# Designing a minibinder against the thioesterase YigI

How can a small protein grip a surface that mixes an exposed strand, greasy side chains and charges of both signs? Every polar group it buries gives up water and needs a partner in return. This is the problem posed by a site on the medium/long-chain acyl-CoA thioesterase YigI from Chrysiogenaceae. No binder here was made or assayed; all structures and outcomes are computed.

Target sequence: MDTAPYLSRIADRQPGANPLMDFLQIEPVKMGPQEVQFCLRSSGDLAQGAGLVGGGILATLADEAMAHLCLFHLGDGKATVTVELTMRYLKPAMPGDTLIGRAFPVKMGRTIMHVEAEVLRERDNECLARSQAVFMAVGK

Starting binder, 78 residues: MARRYRDEDVLVIFRDQDGELVQVNKVPARVFEDDTAEVPVQTVEDRDGREVDASGTARLRRGPRNRLFATIVLPPRR

The two are predicted to dock like this:
């Protein structure tokens, strides 16, 4: 039912709730007040010219995980936008890797939210990238 | 006679008594041939920050890529 709150639709994996996550096949594997984990199974379609998973893909996974942590904090009926996102790439991601975007709070205000994320390789939990971001509550 | 089951990871959607989303987590559960699962006790932080133990039997739903889902409702607040 399309009257369900947005986060419920994401938890239920409803098609169309988030077209970007549908396109990249990003799915939730943990959602809660202190942590969000999103999963992305990468393929050759996500490789850049040198054959690595594109850095922008890792950034998108991190950004979506952090955004949903912020939405969980804000509650139903609220929206958020990314104000600033910083990535530090530590190790390459290879096509075929399953990636986990793990987001957690730093300081969660009513309007401004400071969050961090890691991008992990699922098979061994190696940290491939770290992220910091600032989000702003908007609308409604 | 004991029912046949397999241990499988299930994405468990935890909801409160009002149906509000509390948490999603991957839980190893007993999955039976009739598409039900027994979810062992999990400690879950509710929306008020309280730790609550939740468990139960739920019907499974299969999502994209054959991921298994179940919903468990938290016990009523006292």
């Amino acid at each position: 039912m399309d009257t369900a709150p947005y986060l419920s639709r994401i938890a239920d994996r409803q098609p169309g709730a988030n077209p970007l996550m549908d396109f990249l096949q990003i799915e939730p594997v943990k959602m809660g007040p202190q942590e969000v984990q999103f999963c992305l199974r990468s393929s050759g379609d996500l490789a850049q010219g040198a054959g690595l998973v594109g850095g922008g893909i890792l950034a998108t996974l991190a950004d979506e995980a952090m955004a949903h942590l912020c939405l969980f904090h804000l509650g139903d009926g609220k929206a958020t936008v990314t104000v600033e996102l910083t990535m530090r790439y530590l190790k390459p991601a290879m096509p075929g890797d399953t990636l986990i975007g793990r987001a957690f709070p730093v300081k969660m205000g009513r309007t401004i939210m400071h969050v961090e994320a890691e991008v992990l390789r699922e098979r061994d939990n190696e940290c491939l990238a770290r992220s910091q971001a600032v989000f702003m509550a908007v609308g409604k | 006679m004991a029912r046949r089951y397999r241990d499988e990871d299930v994405l468990v959607i935890f909801r409160d008594q009002d149906g509000e989303l509390v948490q999603v987590n991957k839980v190893p559960a007993r999955v039976f041939e009739d598409d039900t699962a027994e979810v062992p006790v999990q400690t879950v932080e509710d929306r008020d920050g309280r730790e609550v133990d939740a468990s139960g039997t739920a019907r499974l739903r299969r999502g994209p890529r054959n991921r298994l889902f179940a919903t468990i409702v938290l016990p009523p607040r006292r």

Each design modifies the template, meaning the best binder so far, and is compared with it. Substituted residues belong to the binder, and their contact partners to the target.

## Design 1: Lys26Arg, Glu45Leu, Phe69Leu

Q: Three strand residues change. Lys26 grazes target Val29 and Glu122, Glu45 grazes Pro33 and Gln34, and Phe69 rests on Arg13. What happens?

A: The design outperforms the start in silico and becomes the template. Arg26 lies against Val29 and forms a backbone hydrogen bond with it, Leu69 meets both Asp12 and Arg13, and Leu45 stays peripheral. Closer strand pairing may help, but no single substitution can be credited.

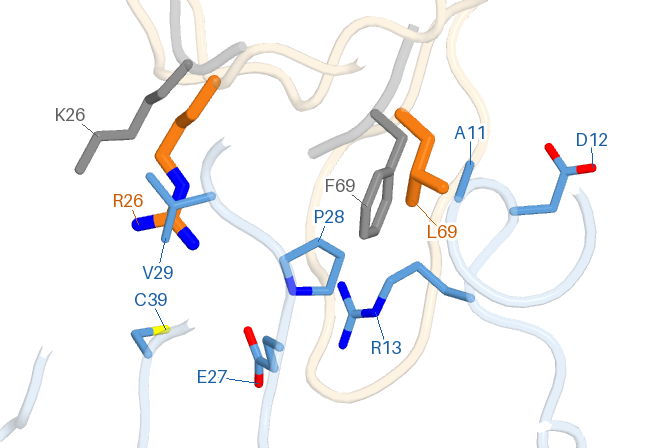
Lys26Arg and Phe69Leu near target Asp12, Arg13 and Val29, with old side chains gray, new ones orange and target residues blue. These views use one predicted model apiece and draw its polar contacts as dashes; the description keeps to bonds found in a majority of the models.

## Design 2: Arg26Phe

Q: Arg26 holds target Val29 through backbone bonding and packing. How does an aromatic ring fare there?

A: Predicted affinity is much lower. Phe26 still touches Val29, but the backbone bond goes, as does binder Leu11's contact with target Pro28. The rigid ring probably fits poorly beside the paired strands.

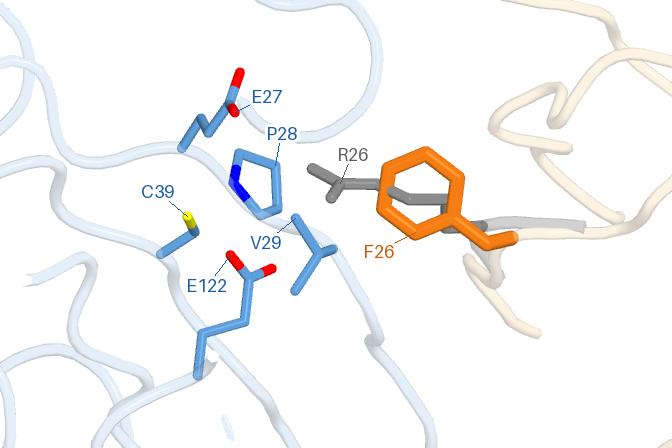
Arg26Phe near target Pro28, Val29 and Glu122.

## Design 3: Leu11Met, Asn25His, Arg26Ile

Q: Leu11 sits against target Arg13, Pro28 and Val29, Asn25 brushes Val29 and Lys30, and Arg26 pairs with Val29. What does replacing all three do?

A: The design is far inferior by the score. Ile26 keeps the pairing and His25 leans on Lys30, but Met11 loses Arg13, and binder Arg15 loses its salt bridge to target Asp12. The blame cannot be divided.

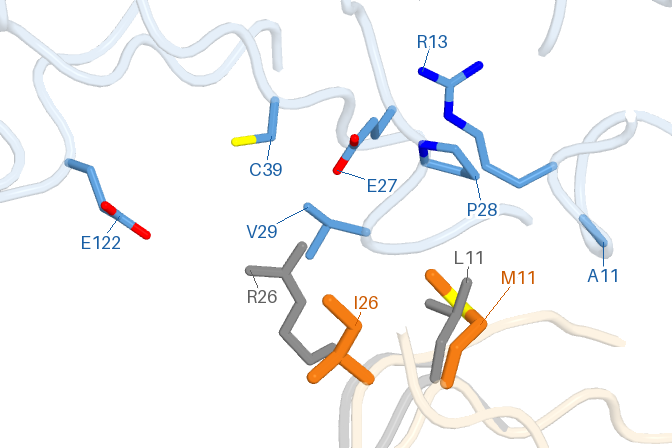
Arg26Ile and Leu11Met near target Arg13, Pro28 and Val29.

## Design 4: Gln23Trp, Arg61Asn

Q: Gln23 skims target Lys30 through Pro33, plus Phe72, while Arg61 forms a salt bridge with Asp12. How do tryptophan and asparagine compare?

A: The pair is predicted to be harmful. Trp23 settles against Lys30, Gly32 and Pro33, while Asn61 has no lasting partner. The lost salt bridge may outweigh the added packing, or the bulky ring may itself be costly.

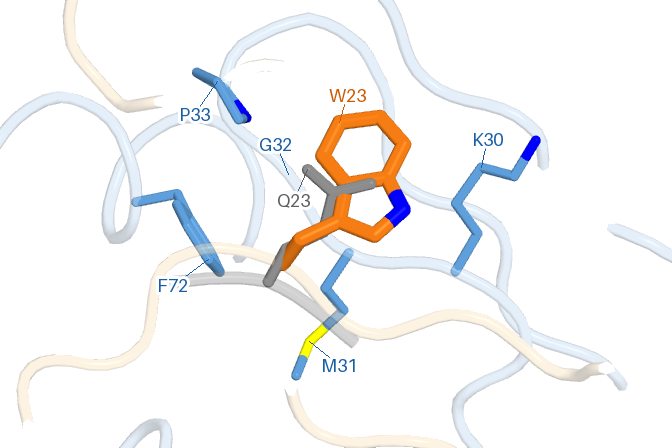
Gln23Trp beside target Lys30, Gly32 and Pro33.

## Design 5: Gln23Ser

Q: Gln23 has only glancing contacts around target Met31. What if it shrinks to serine?

A: This is expected to enhance affinity, and Ser23 enters the template. It only brushes Met31 and Gly32, so new contacts do not explain the gain. Perhaps a short side chain lets the neighboring strands settle more easily.

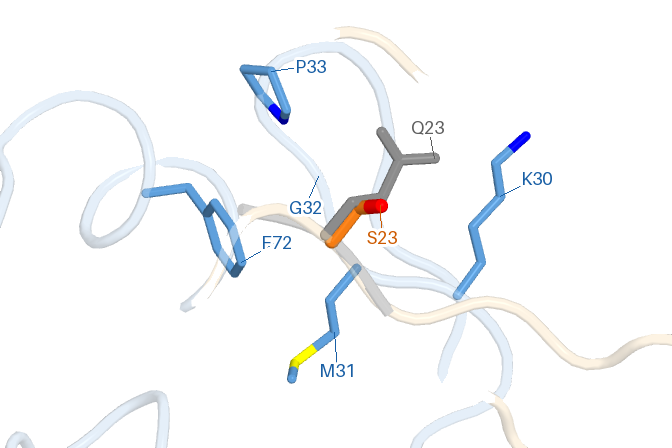
Gln23Ser beside target Met31 and Gly32.

## Design 6: Arg26Ile, Leu45Ile

Q: In this template, Arg26 pairs with target Val29 and also forms a salt bridge with Glu122, while Leu45 grazes Gln34. What do two isoleucines do?

A: The design underperforms in silico. Ile26 retains the Val29 contacts but cannot offer Glu122 a charge, and Ile45 merely brushes Pro33. The missing salt bridge is a plausible cause, though neither substitution is isolated.

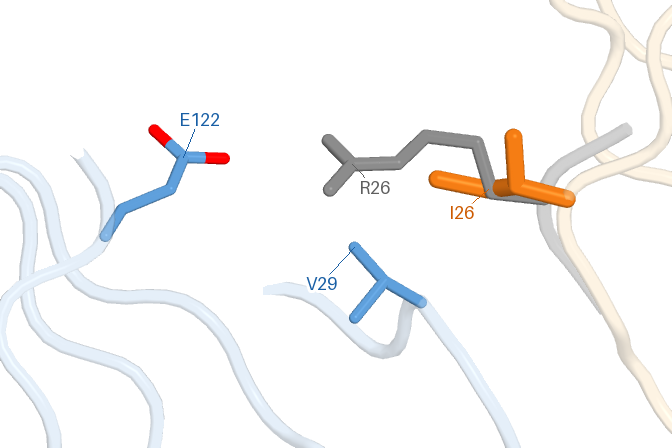
Arg26Ile near target Val29 and Glu122.

## Design 7: Arg15Tyr, Glu20Asp, Arg67Gln

Q: Arg15 bonds to target Ser8 and Asp12, loop residue Glu20 lies near the like-charged Asp76, and Arg67 bridges to Glu27 close to Arg41. What follows when all three change?

A: Predicted affinity falls sharply. Tyr15 hydrogen-bonds to Ser8 and Gln67 to Glu27, while Asp20 still faces Asp76. Two salt bridges disappear with the acidic clash unresolved, which may account for the fall.

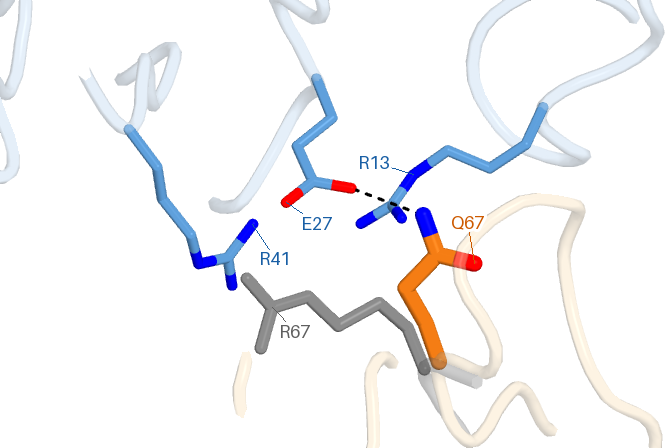
Arg67Gln near target Arg13, Glu27 and Arg41.

## Design 8: Leu11Ser, Arg15Lys, Arg65Asn

Q: Leu11 covers target Pro28 and Val29, Arg15 engages Ser8 and Asp12, and loop residue Arg65 lies along Gln25 and bridges to Glu27. How do shorter side chains perform?

A: They are expected to reduce affinity. Asn65 gains hydrogen bonds to Glu27 and the backbones of Gln25 and Arg41. However, Ser11 hardly reaches its neighbors, and Lys15 keeps Asp12 but loses Ser8. The new bonds apparently cannot repay the lost packing and polar contacts.

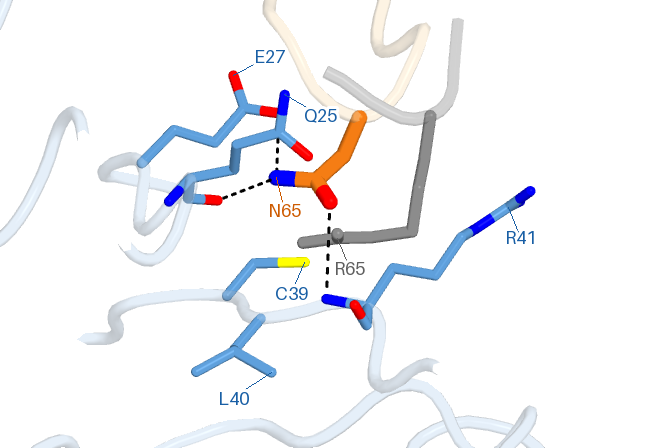
Arg65Asn near target Gln25, Glu27 and Arg41, with the old binder laid onto the new pose.

## Design 9: Glu20Gln

Q: Glu20 sits near target Asp76, and both are negative. What does neutralizing it do?

A: The substitution is predicted to be harmless but no real help, so the template stays. Gln20 has no persistent target contact. The repulsion was probably weak, as is common between charges exposed to water.

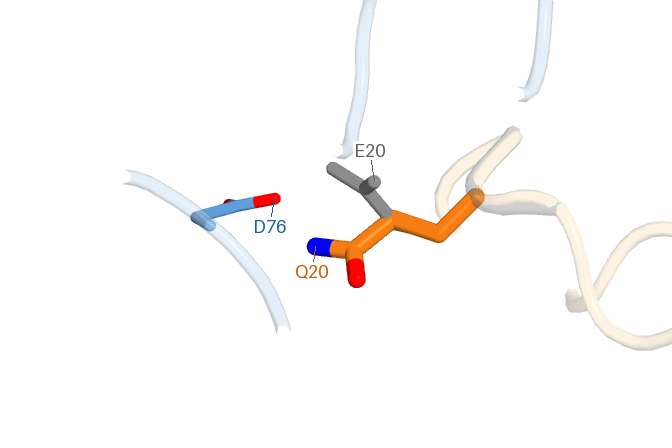
Glu20Gln near target Asp76.

## Design 10: Gly63Ala, Arg67Gly

Q: Gly63 has no regular partner, while Arg67 lies against target Glu27 in a salt bridge, near the positive Arg41. What comes of changing both strand positions?

A: The design is superior by the score and becomes the template. Ala63 contacts Arg13, Gly67 just brushes it, and binder Pro64 trades packing for a backbone hydrogen bond to that same arginine. A closer fit around Arg13 and less crowding of positive charges may outweigh the lost bridge, though the two substitutions are not separated.

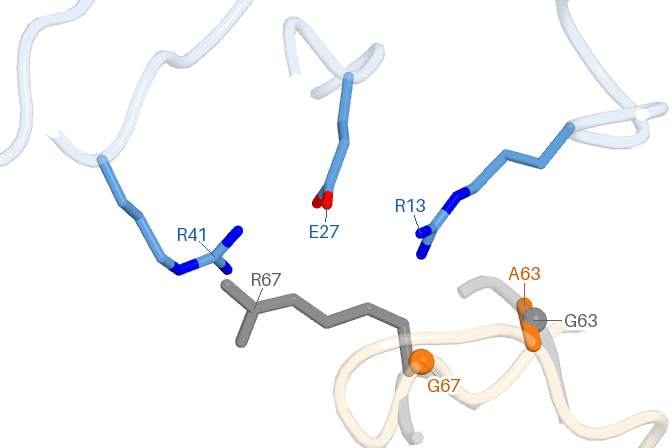
Arg67Gly and Gly63Ala near target Arg13, Glu27 and Arg41.

## Design 11: Val22Ala

Q: Strand residue Val22 only grazes target Phe72. Does trimming it matter?

A: Predicted affinity is about the same, and Val22 is kept. Ala22 lightly touches Pro33 and Phe72, and binder Leu45 moves against Pro33 and Gln34. Valine's extra carbons seem to contribute little.

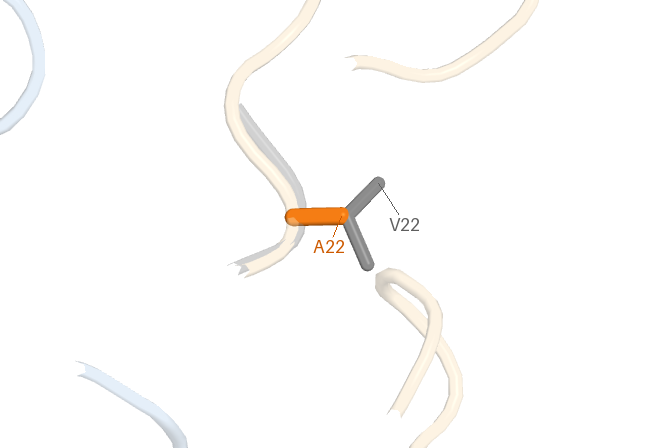
Val22Ala, with no target residue close enough to be drawn.

## Design 12: Arg3Asp, Val22Ala, Gly49Ala

Q: Neither Arg3, in a loop, nor Gly49, in a strand, holds the target, and Val22 skims Phe72. What is the combined effect?

A: The design underperforms badly in silico. Asp3 and Ala49 find no partners and Ala22 stays marginal, yet binder Val24 loses target Ala11, and Pro64 loses its bond to Arg13. Since Val22Ala alone is neutral, suspicion falls on the other two.

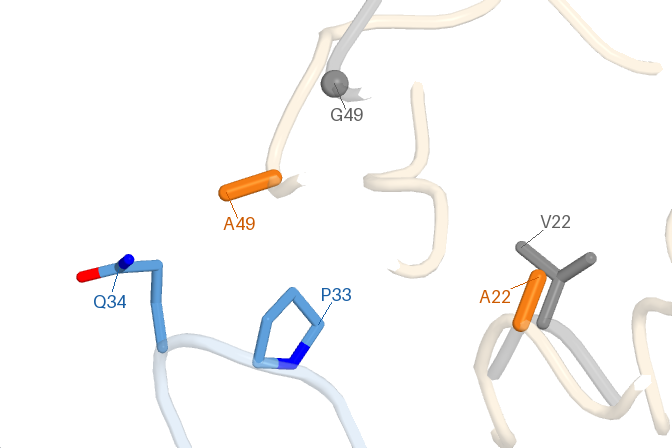
Val22Ala and Gly49Ala, with target Pro33 and Gln34.

## Design 13: Gly49Ala

Q: Gly49 makes no sustained contact with the target. What does one added methyl group do by itself?

A: It is predicted to be very harmful. Ala49 remains off the interface, but the same binder Val24 and Pro64 contacts vanish, and the Arg65 loop shifts toward target Pro15 and Asp22. The binder may need glycine's small size or backbone freedom here to hold its shape.

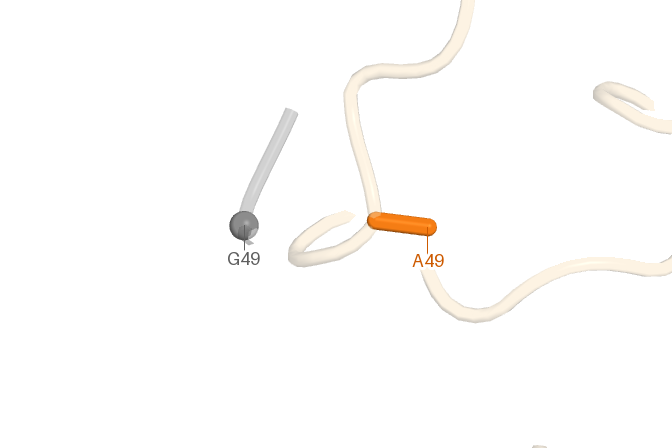
Gly49Ala, with the old binder laid onto the new pose and no target residue close enough to be drawn.

## Design 14: Val73Thr

Q: Strand residue Val73 also lacks a target partner. How does threonine fare?

A: The design is level with the template by the score and is not adopted. Thr73 likewise stays clear of the target, and its similar branched shape probably preserves the strand.

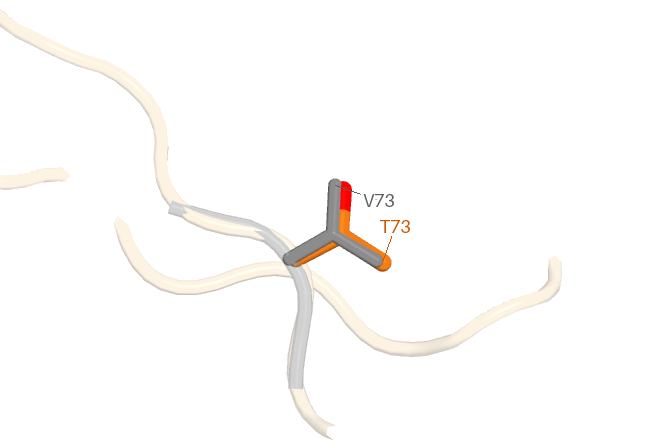
Val73Thr, with no target residue close enough to be drawn.

## Design 15: Arg26Met

Q: Arg26 pairs with target Val29 and bridges to Glu122, but lies near the positive Arg41. What about a long, neutral side chain?

A: Predicted affinity is lower. Met26 keeps the backbone bond but loses the Val29 packing and the salt bridge, and binder Pro64 lets go of Arg13. As phenylalanine and isoleucine also suggest, arginine's reach and charge seem worth the nearby repulsion.

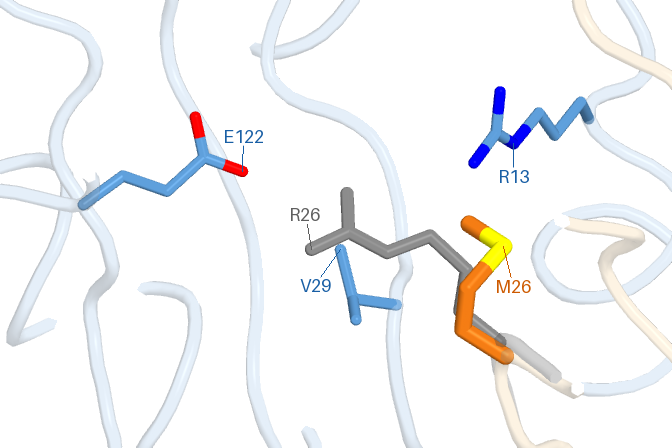
Arg26Met near target Arg13, Val29 and Glu122.

## Design 16: Val22Ala, Gly49Ala

Q: Val22 brushes target Phe72, and Gly49 lies off the interface. How do the two alanines behave together?

A: They are expected to reduce affinity greatly. Ala22 makes only faint contacts, and the binder's hold on target Ala11 and Arg13 loosens again. This matches Gly49Ala alone, so trimming position 22 offers no rescue.

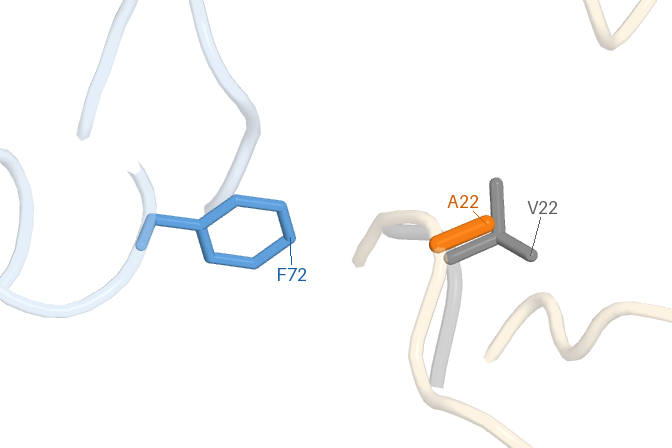
Val22Ala near target Phe72.

## Design 17: Arg15Phe, Arg65Lys, Leu69Tyr

Q: Arg15 bonds to target Ser8 and Asp12, Arg65 meets Gln25 and Glu27, and Leu69 rests on Asp12 and Arg13. What do two rings and a lysine bring?

A: The result is far inferior by the score. The binder cannot be placed reliably, so its new contacts are unknown. Phenylalanine can make neither of Arg15's polar bonds, which may contribute, but the cause is unresolved.

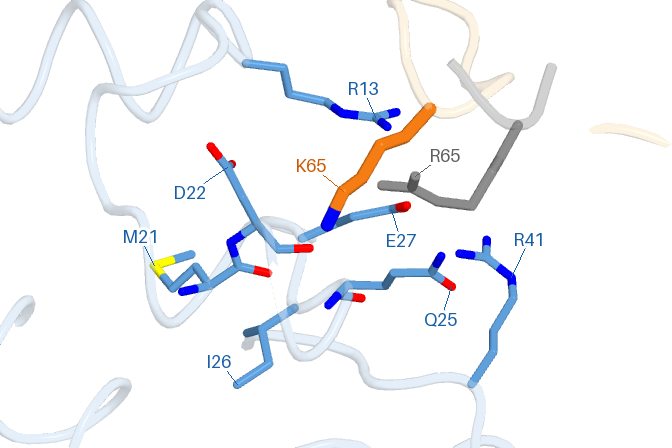
Arg65Lys near target Gln25, Glu27 and Arg41, with the variant laid onto the earlier design's pose.

## Design 18: Arg3Asp, Gly49Ala

Q: Arg3 and Gly49 both lack stable target contacts. What happens when a charge reversal accompanies the alanine?

A: Predicted affinity is far lower. Neither new residue engages the target, and binder Val24 and Pro64 again lose Ala11 and Arg13, respectively. Gly49Ala suffices to do this, so the effect of Arg3Asp remains unknown.

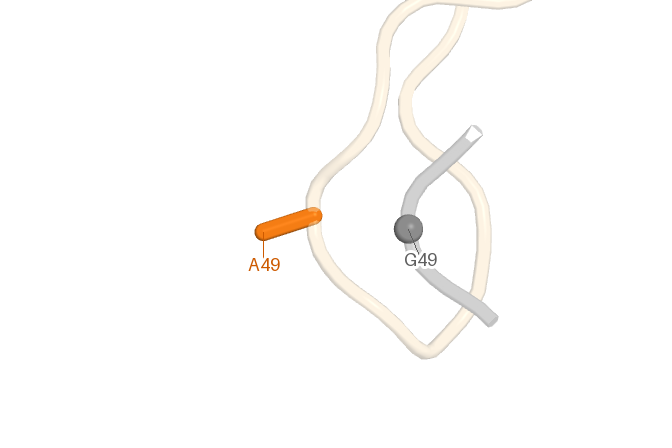
Gly49Ala, with no target residue close enough to be drawn.

## Design 19: Glu20Leu, Leu21Ser

Q: In one binder loop, Glu20 faces target Asp76 while Leu21 nestles against Leu7, Ala11 and Phe72. What if the greasy side chain moves to position 20 and serine takes position 21?

A: The change is predicted to be severely harmful, and the binder's placement becomes too uncertain to read contacts. Because glutamine is tolerated at position 20, losing Leu21's hydrophobic anchor is the likelier cause, though it is not tested alone.

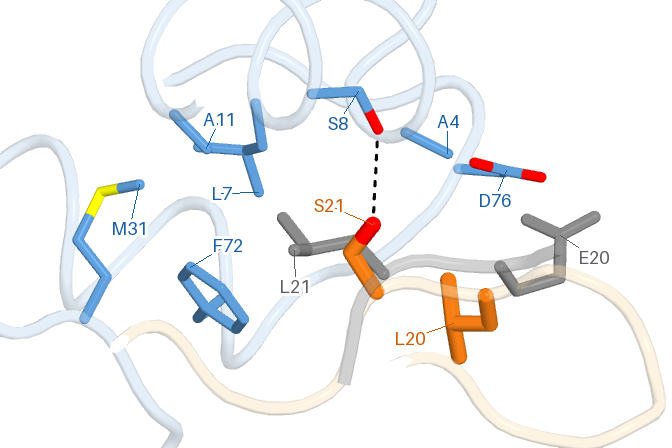
Leu21Ser and Glu20Leu near target Leu7, Ala11, Phe72 and Asp76.

## What this target wants from a binder

Design 10 is the best overall, carrying Gln23Ser, Lys26Arg, Glu45Leu, Gly63Ala, Arg67Gly and Phe69Leu. It far outperforms the start in silico, with a confidently modelled interface.

Final sequence: MARRYRDEDVLVIFRDQDGELVSVNRVPARVFEDDTAEVPVQTVLDRDGREVDASGTARLRRAPRNGLLATIVLPPRR

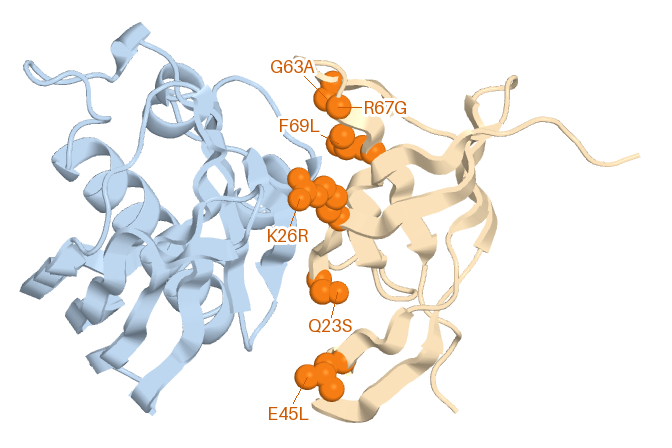
The final complex, with the target pale blue, the binder pale orange and side chains that differ from the start as orange spheres.

The predictions favor a binder strand whose Val24 and Arg26 pair through the backbone with target Met31 and Val29, with a small residue at position 23. Nonpolar side chains flank this pairing: binder Leu11 on target Pro28 and Val29, Ile13 on Ala11, and Leu21 on Leu7, Ala11 and Phe72.

Around that core, the preferred design uses binder arginines to meet target acids: 15 and 61 with Asp12, 26 with Glu122, and 65 with Glu27. Target Arg13 is met by binder Ala63, Leu69 and the Pro64 backbone, with glycine at 67.

The models tolerate conservative changes at binder positions 20, 22 and 73. They argue most clearly against hydrophobic replacements for Arg26 and against alanine in place of Gly49, even though that glycine sits off the interface. More tentatively, they disfavor aromatic rings at position 15 and serine in place of Leu11 or Leu21.